The target is an HTH LytTR-type domain-containing protein from Bacillales.

Target sequence: MSSLLEARNVYEDFEVETDILFFKVGDHDLVIFHGRNYNIKKRMSAEQLNRLLSNSSYYHVYGSCYVNLNKISAIEDDCIYFGEKGLYAKNVRVPRRKQESIRHLLKGLTS

Starting binder sequence: NLIPLKGASIEDINGDIEIILNPALFDKKENIVSIYIDDVKLKVFFDKKSGSYVVIYKGNVFILKLSKEDKKKIQ

Modelled complex:
Amino acid sequence: MSSLLEARNVYEDFEVETDILFFKVGDHDLVIFHGRNYNIKKRMSAEQLNRLLSNSSYYHVYGSCYVNLNKISAIEDDCIYFGEKGLYAKNVRVPRRKQESIRHLLKGLTS
Amino acid sequence: NLIPLKGASIEDINGDIEIILNPALFDKKENIVSIYIDDVKLKVFFDKKSGSYVVIYKGNVFILKLSKEDKKKIQ
Repeated sequence: MSSLLEARNVYEDFEVETDILFFKVGDHDLVIFHGRNYNIKKRMSAEQLNRLLSNSSYYHVYGSCYVNLNKISAIEDDCIYFGEKGLYAKNVRVPRRKQESIRHLLKGLTS
Repeated sequence: NLIPLKGASIEDINGDIEIILNPALFDKKENIVSIYIDDVKLKVFFDKKSGSYVVIYKGNVFILKLSKEDKKKIQ
């Protein structure tokens, strides 16, 4: 069906933020979103990136890494875990100072 | 009996979005490639016009890309 080739702009409304565990901002406006069993590489405009970084669900952990507070399952051994089990389960290292801040924020989300 | 395809990804037609799968699964007995994002199995079919495997995800059209190593596994 030739309409498949004509659907080029539909993906611009693709919602990446509801299922994403963390994202990293790379060079040249490239953002890598980390899902549970997949990664999304997407080039974002400055406007799109500013909107993403203004999302209160994401917390800046270190360098270019931002973690979805709503997806954190545990913080142990200087790592953030997201609850997934298996060979490719993901975690993010976190400085000790940031751990206390995150735990405070998580208490606010559950209260 | 399921072989992981560790170099598999899907890419939109314009190349603006690439979704890296970890992993896609090959059923050698049935000769089928299976793709999951979270717990959702994606629809995959062969498009004769383009000669490519087409993947539909959240209403968007993607093309399956396999590494050279993965292509050897499905031979």

However plausible they look, all structures and binding effects here are computed predictions, not measurements.

Q: Judge the binder mutation D16E: does predicted binding to the target drop?

A: Yes, it drops sharply. In the starting binder, loop residue D16 rests against target Y11, whereas the variant has no reliable placement. Glutamate keeps the charge, so its extra length may be the problem. The starting binder remains the parent sequence, which changes only when a design improves on it.

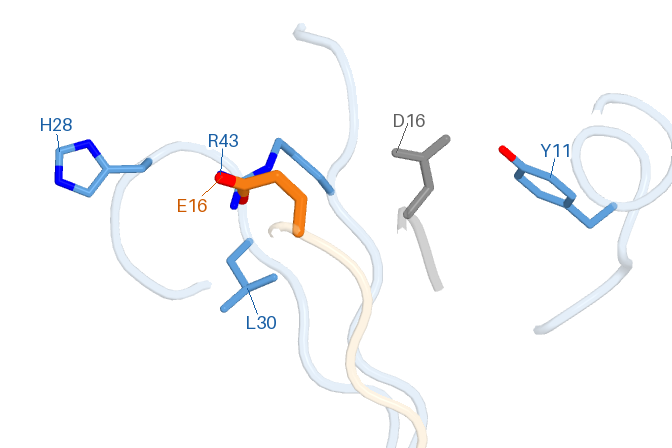
D16E laid onto the parent's pose, with the old side chain gray, the new one orange and target Y11, H28, L30 and R43 blue. Only one of the repeated predictions is pictured each time, with dashes for its possible hydrogen bonds; the text follows the consensus of the predictions, so the two can differ.

Q: Is I20E predicted to strengthen or weaken binding?

A: It is predicted to weaken it. Binder I20, in strand 3, pairs its backbone with target N39 and lies against target N39 and K41. Glutamate keeps the pairing and adds a salt bridge to that lysine, but loses the packing on the asparagine. The charge pair apparently cannot replace a branched, strand-favoring side chain.

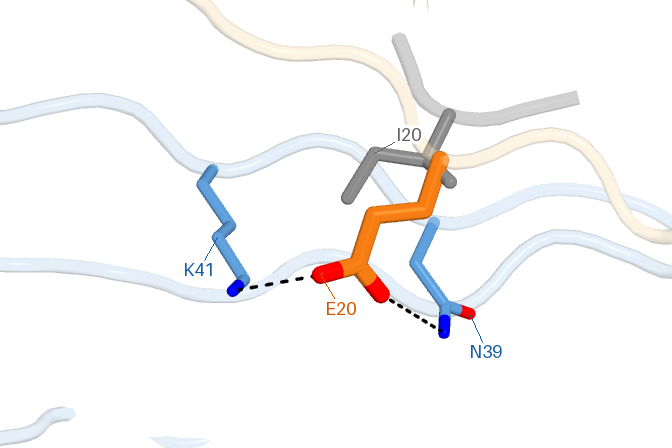
I20E beside target N39 and K41.

Q: Does N14S with D16L improve, impair or maintain binding?

A: It is expected to impair it severely. Both binder loop residues originally touch target Y11, and N14 also hydrogen-bonds to it. The variant finds no dependable pose, and either mutation could be responsible.

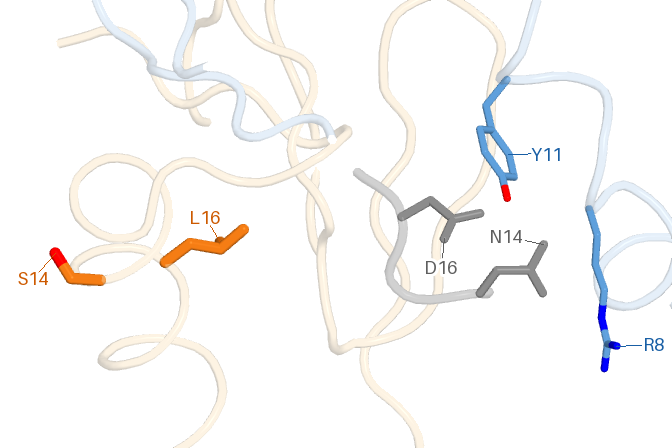
N14S and D16L laid onto the parent's pose, near target R8 and Y11.

Q: Judge N22P with N60Y: does predicted binding drop?

A: No, it climbs. At binder loop position 22, a backbone hydrogen bond to target N37 and contact with target Y88 give way to proline resting on target N37. In strand 8, binder position 60 moves from target V10 and Y11 to target D13 and F14. Proline may stiffen the loop, while tyrosine offers a broad aromatic face. Both join the parent sequence.

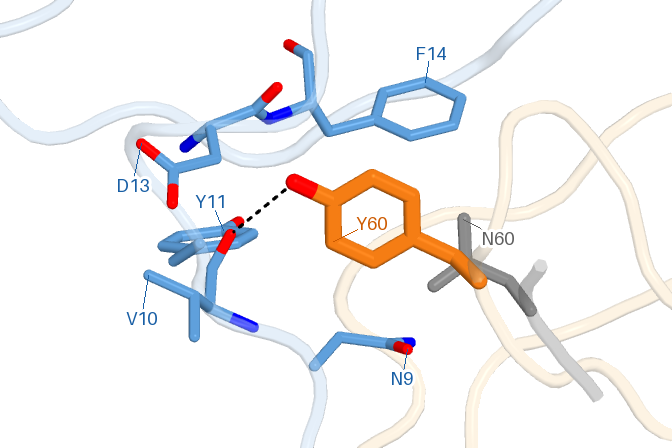
N60Y among target N9, V10, Y11, D13 and F14.

Q: Is E18Q with Y60E predicted to strengthen or weaken binding?

A: It is predicted to weaken it greatly. Binder E18, in strand 3, pairs with the backbone of target K41, and Y60 covers target D13 and F14. The variant cannot be placed reliably. Swapping a ring for a negative charge beside an aspartate is a plausible cause, though E18Q may contribute.

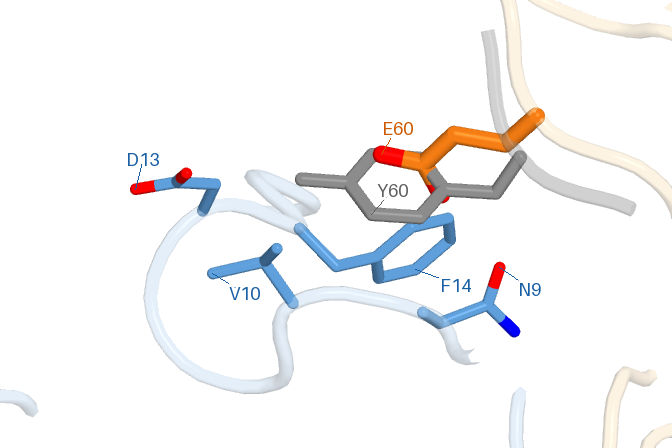
Y60E laid onto the parent's pose, near target V10, D13 and F14.

Q: Does F62D improve, impair or maintain binding?

A: Modelled binding is badly impaired, with no convincing pose. Binder F62, in strand 8, only grazes target F14, so lost contact explains little. A charge in a nonpolar spot may unsettle the binder's sheet.

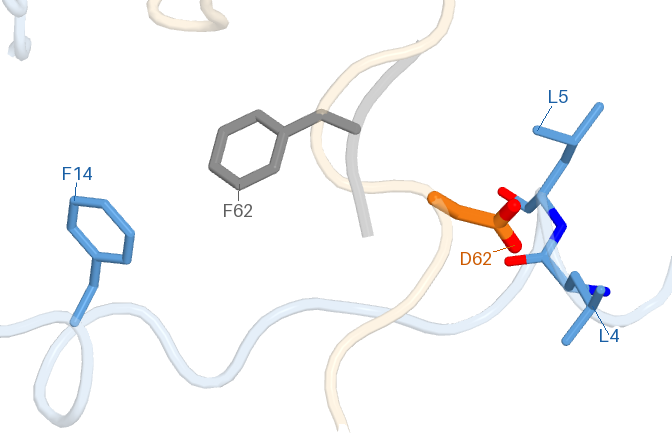
F62D laid onto the parent's pose, near target L4, L5 and F14.

Q: Judge F45K, V61K and I63V together: does predicted binding drop?

A: No, it rises. These positions in binder strands 6 and 8 make no lasting target contact before or after. Elsewhere, binder D12 gains contact with target V10, while binder D16 meets target N9 and hydrogen-bonds to the backbone of target V10. The benefit seems indirect and cannot be assigned to one mutation. All three enter the parent sequence.

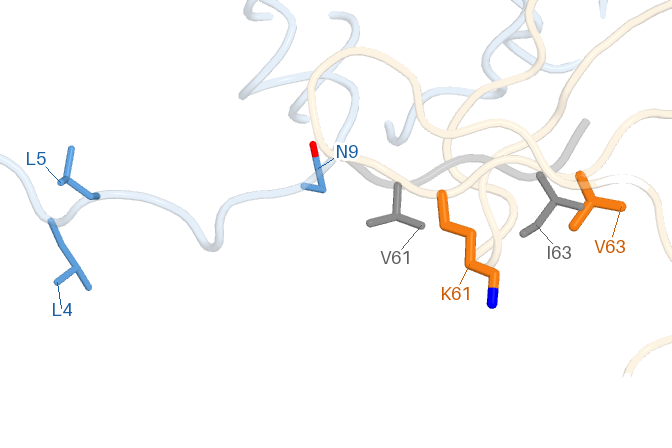
V61K and I63V with target L4, L5 and N9.

Q: Are I19N, D38N and Y57F together predicted to strengthen or weaken binding?

A: They are predicted to weaken it drastically, leaving no trustworthy pose. In the parent sequence, I19 in strand 3 nestles against target Y38 and I40, loop residue D38 engages target N37 and Y38, and Y57 in strand 7 touches target F14. Making position 19 polar may spoil a hydrophobic contact, but its effect is not isolated.

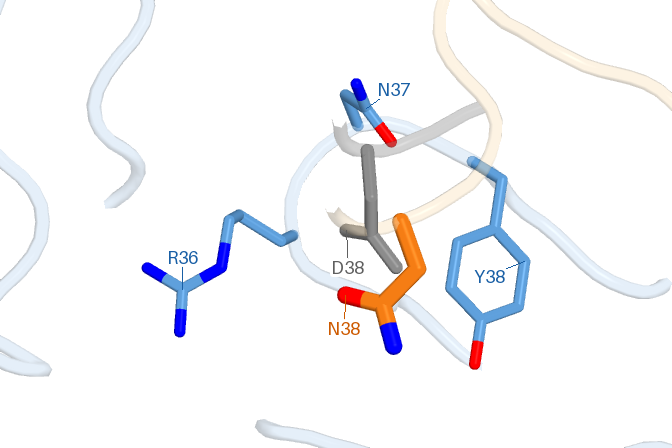
D38N near target R36, N37 and Y38.

Q: Does P22N improve, impair or maintain binding?

A: It is expected to impair it heavily. Proline sits against target N37, which the restored asparagine hardly reaches. Binder D12 and D16 also lose contacts with target N9 and V10, and binder D38 nears the like-charged target D19. This lone reversal shows that proline matters, perhaps by holding the loop's shape.

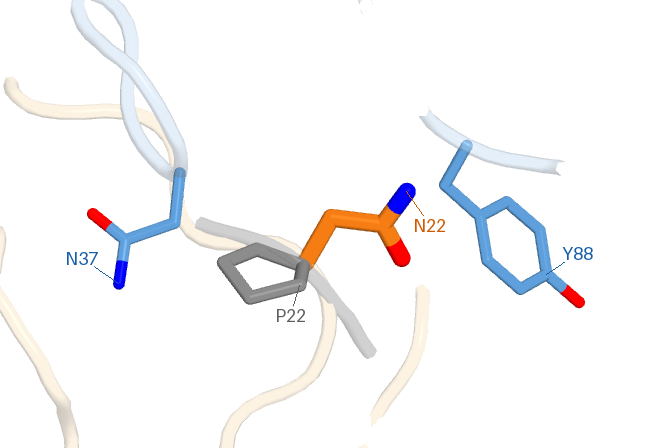
P22N with target N37 and Y88.

Q: Judge I19W with P23Y: does predicted binding drop?

A: Yes, steeply. Tryptophan keeps isoleucine's contacts with target Y38 and I40 and adds target F14, while binder loop position 23 has no stable contact either way. Binder D12 and D16 lose contacts with target N9 and V10. The bulky ring may crowd the interface, or losing proline may loosen the loop.

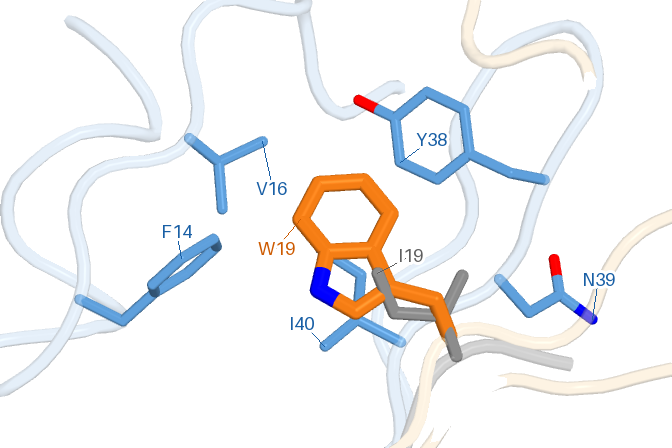
I19W among target F14, Y38 and I40.

Q: Is D12I with I20H predicted to strengthen or weaken binding?

A: It is predicted to weaken it substantially. Binder position 12, in strand 2, lets go of target V10. Histidine at position 20 preserves the backbone pairing but gives up packing against target N39 and K41, and binder D16 shifts to the backbone of target R43. Pairing alone seems insufficient, although either mutation could account for the loss.

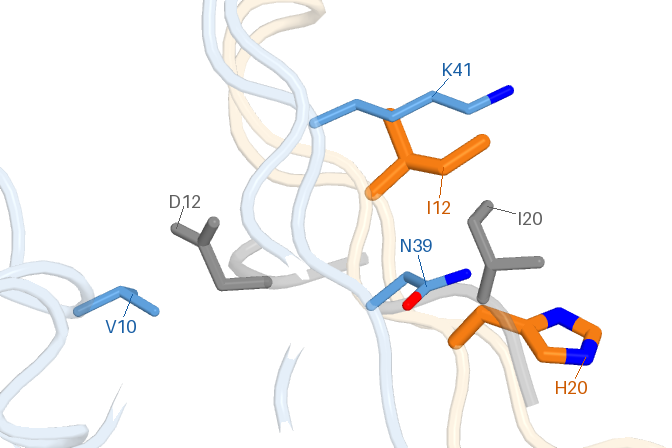
D12I and I20H with target V10, N39 and K41.

Q: Do I17F, P23L and F62L together improve, impair or maintain binding?

A: They roughly maintain predicted binding. In binder strand 3, F17 keeps isoleucine's contacts with target V10, F14, I40 and K42, losing target Y11. Binder position 23 stays uninvolved, and L62 leaves target F14 as binder I19 reaches it. These swaps may be tolerated because all remain nonpolar. None is carried forward.

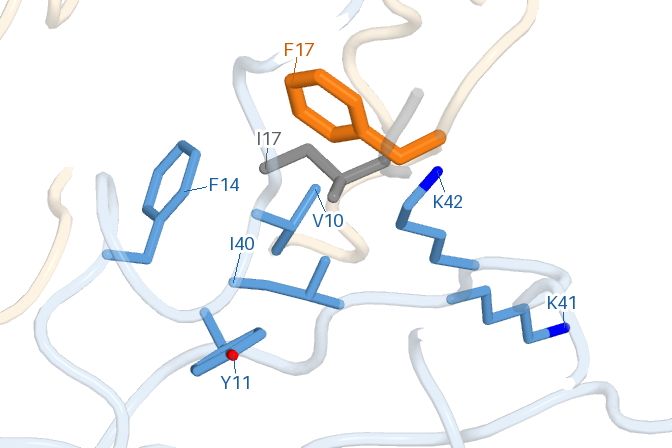
I17F among target V10, Y11, F14, I40 and K42.

Q: Judge E18D with I19V: does predicted binding drop?

A: Yes, by a wide margin, and the binder shifts position. Binder D18 forms a salt bridge with target K41, but its backbone now pairs with target N39 instead. Valine merely brushes target N37 and Y38, where isoleucine sits firmly on target Y38 and I40. The shorter side chains may let the strand slip out of register.

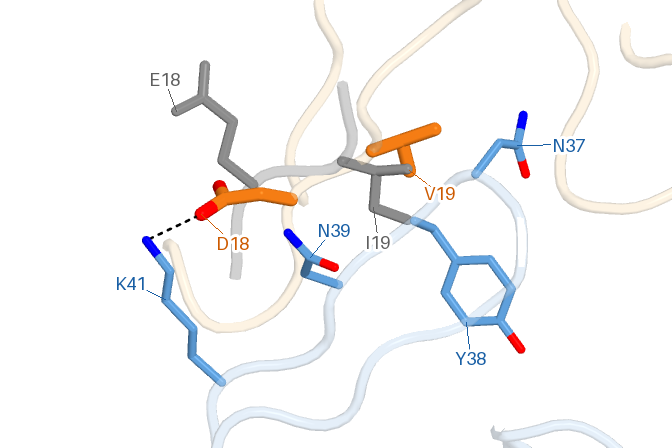
E18D and I19V near target N37, Y38, N39 and K41, with the old binder laid onto the new pose.

Q: Is P22D with Y60K predicted to strengthen or weaken binding?

A: It is predicted to weaken it severely, and no credible pose emerges. Binder P22 normally leans on target N37, while Y60 spans target V10, D13 and F14 and hydrogen-bonds to that aspartate. Flexible, charged residues probably substitute poorly for these two rings.

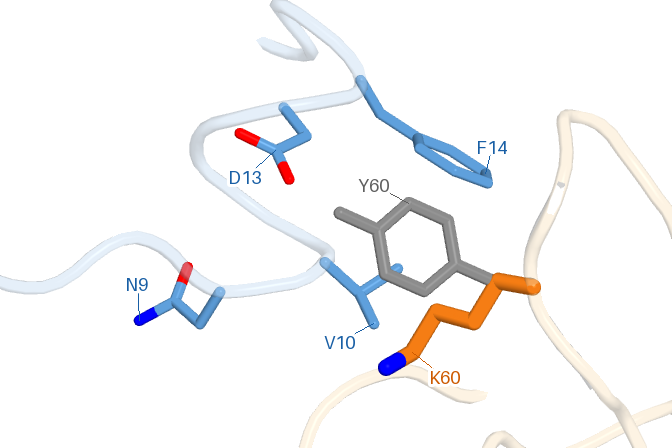
Y60K laid onto the parent's pose, near target V10, D13 and F14.

Q: Do P22D, I35V and V40K together improve, impair or maintain binding?

A: Computed binding is greatly impaired. The pose moves, and binder position 22 exchanges its seat on target N37 for a faint touch on target Y88. Binder positions 35 and 40, in strands 5 and 6, have no persistent contact in either design. Given the P22N result, losing proline is the likeliest cause.

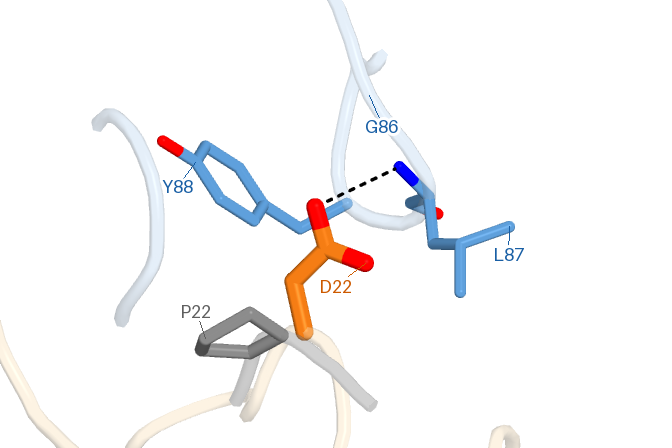
P22D near target G86, L87 and Y88, with the old binder laid onto the new pose.

Q: Judge D16E, I20F and Y60K together: does predicted binding drop?

A: Yes, it drops. Binder position 16 trades its contacts with target N9, V10 and Y11 and its salt bridge to target K42 for a backbone bond with target R43. Binder F20 retains isoleucine's contacts, but K60 keeps none of tyrosine's. This points to positions 16 and 60 without separating them.

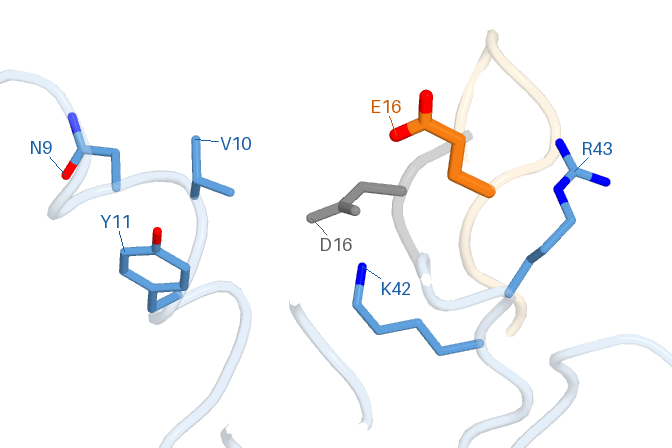
D16E with target N9, V10, Y11, K42 and R43.

Q: Is G7N predicted to strengthen or weaken binding?

A: It is predicted to strengthen it. Neither residue at this binder loop position steadily touches the target, so direct contact offers no explanation. Elsewhere, binder I19 gains target F14 and binder K58 forms a salt bridge with target E15, while binder D12 and D16 release target N9 and V10. G7N joins the parent sequence.

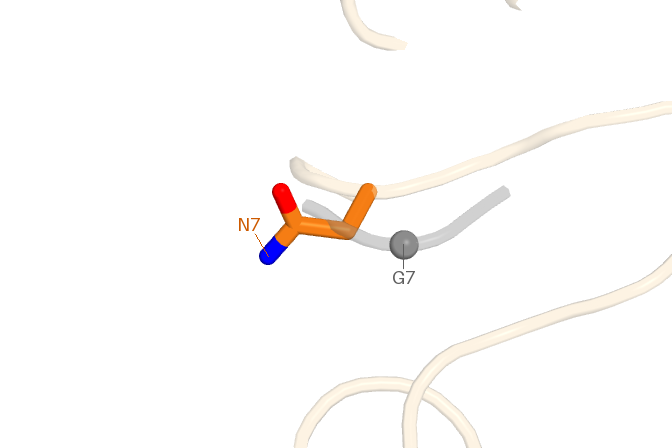
G7N, with no target residue close enough to be drawn.

The best design carries G7N, N22P, F45K, N60Y, V61K and I63V, and is predicted to bind far better than the starting binder.

Final binder sequence: NLIPLKNASIEDINGDIEIILPPALFDKKENIVSIYIDDVKLKVKFDKKSGSYVVIYKGYKFVLKLSKEDKKKIQ

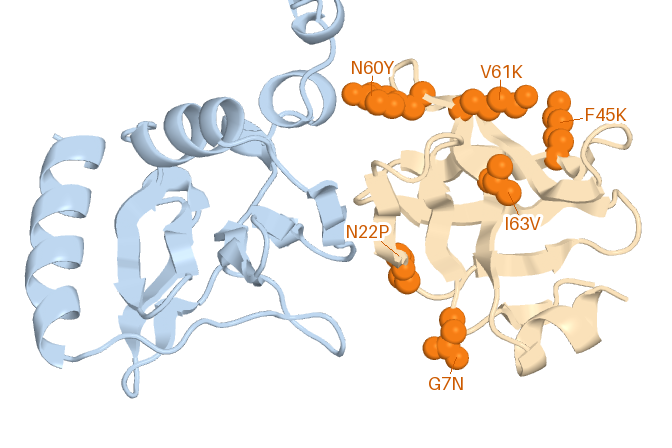
The final complex, with the target pale blue, the binder pale orange and side chains that differ from the start as orange spheres.

The predictions favor a binder strand whose backbone pairs with target K41 and N39 through positions 18 and 20. Its side chains should be hydrophobic at 17, facing target V10 and K42, at 19, facing target F14 and Y38, and at 20, across target N39 and K41. Isoleucine suits all three, and phenylalanine appears tolerable at 17.

Around that strand, they favor aspartate at 16 near target K42, proline at 22 against target N37 and Y88, and tyrosine at 60 against target D13 and F14. Binder Y57 and K58 also cover target F14, and position 62 is best kept nonpolar.

They disfavor removing binder P22 or putting a negative charge at 20 or 62. Designs that alter position 19 or put a charge at 60 also fare poorly, though always alongside other mutations. A new salt bridge appears to be a poor trade when it comes at the cost of packing or strand register.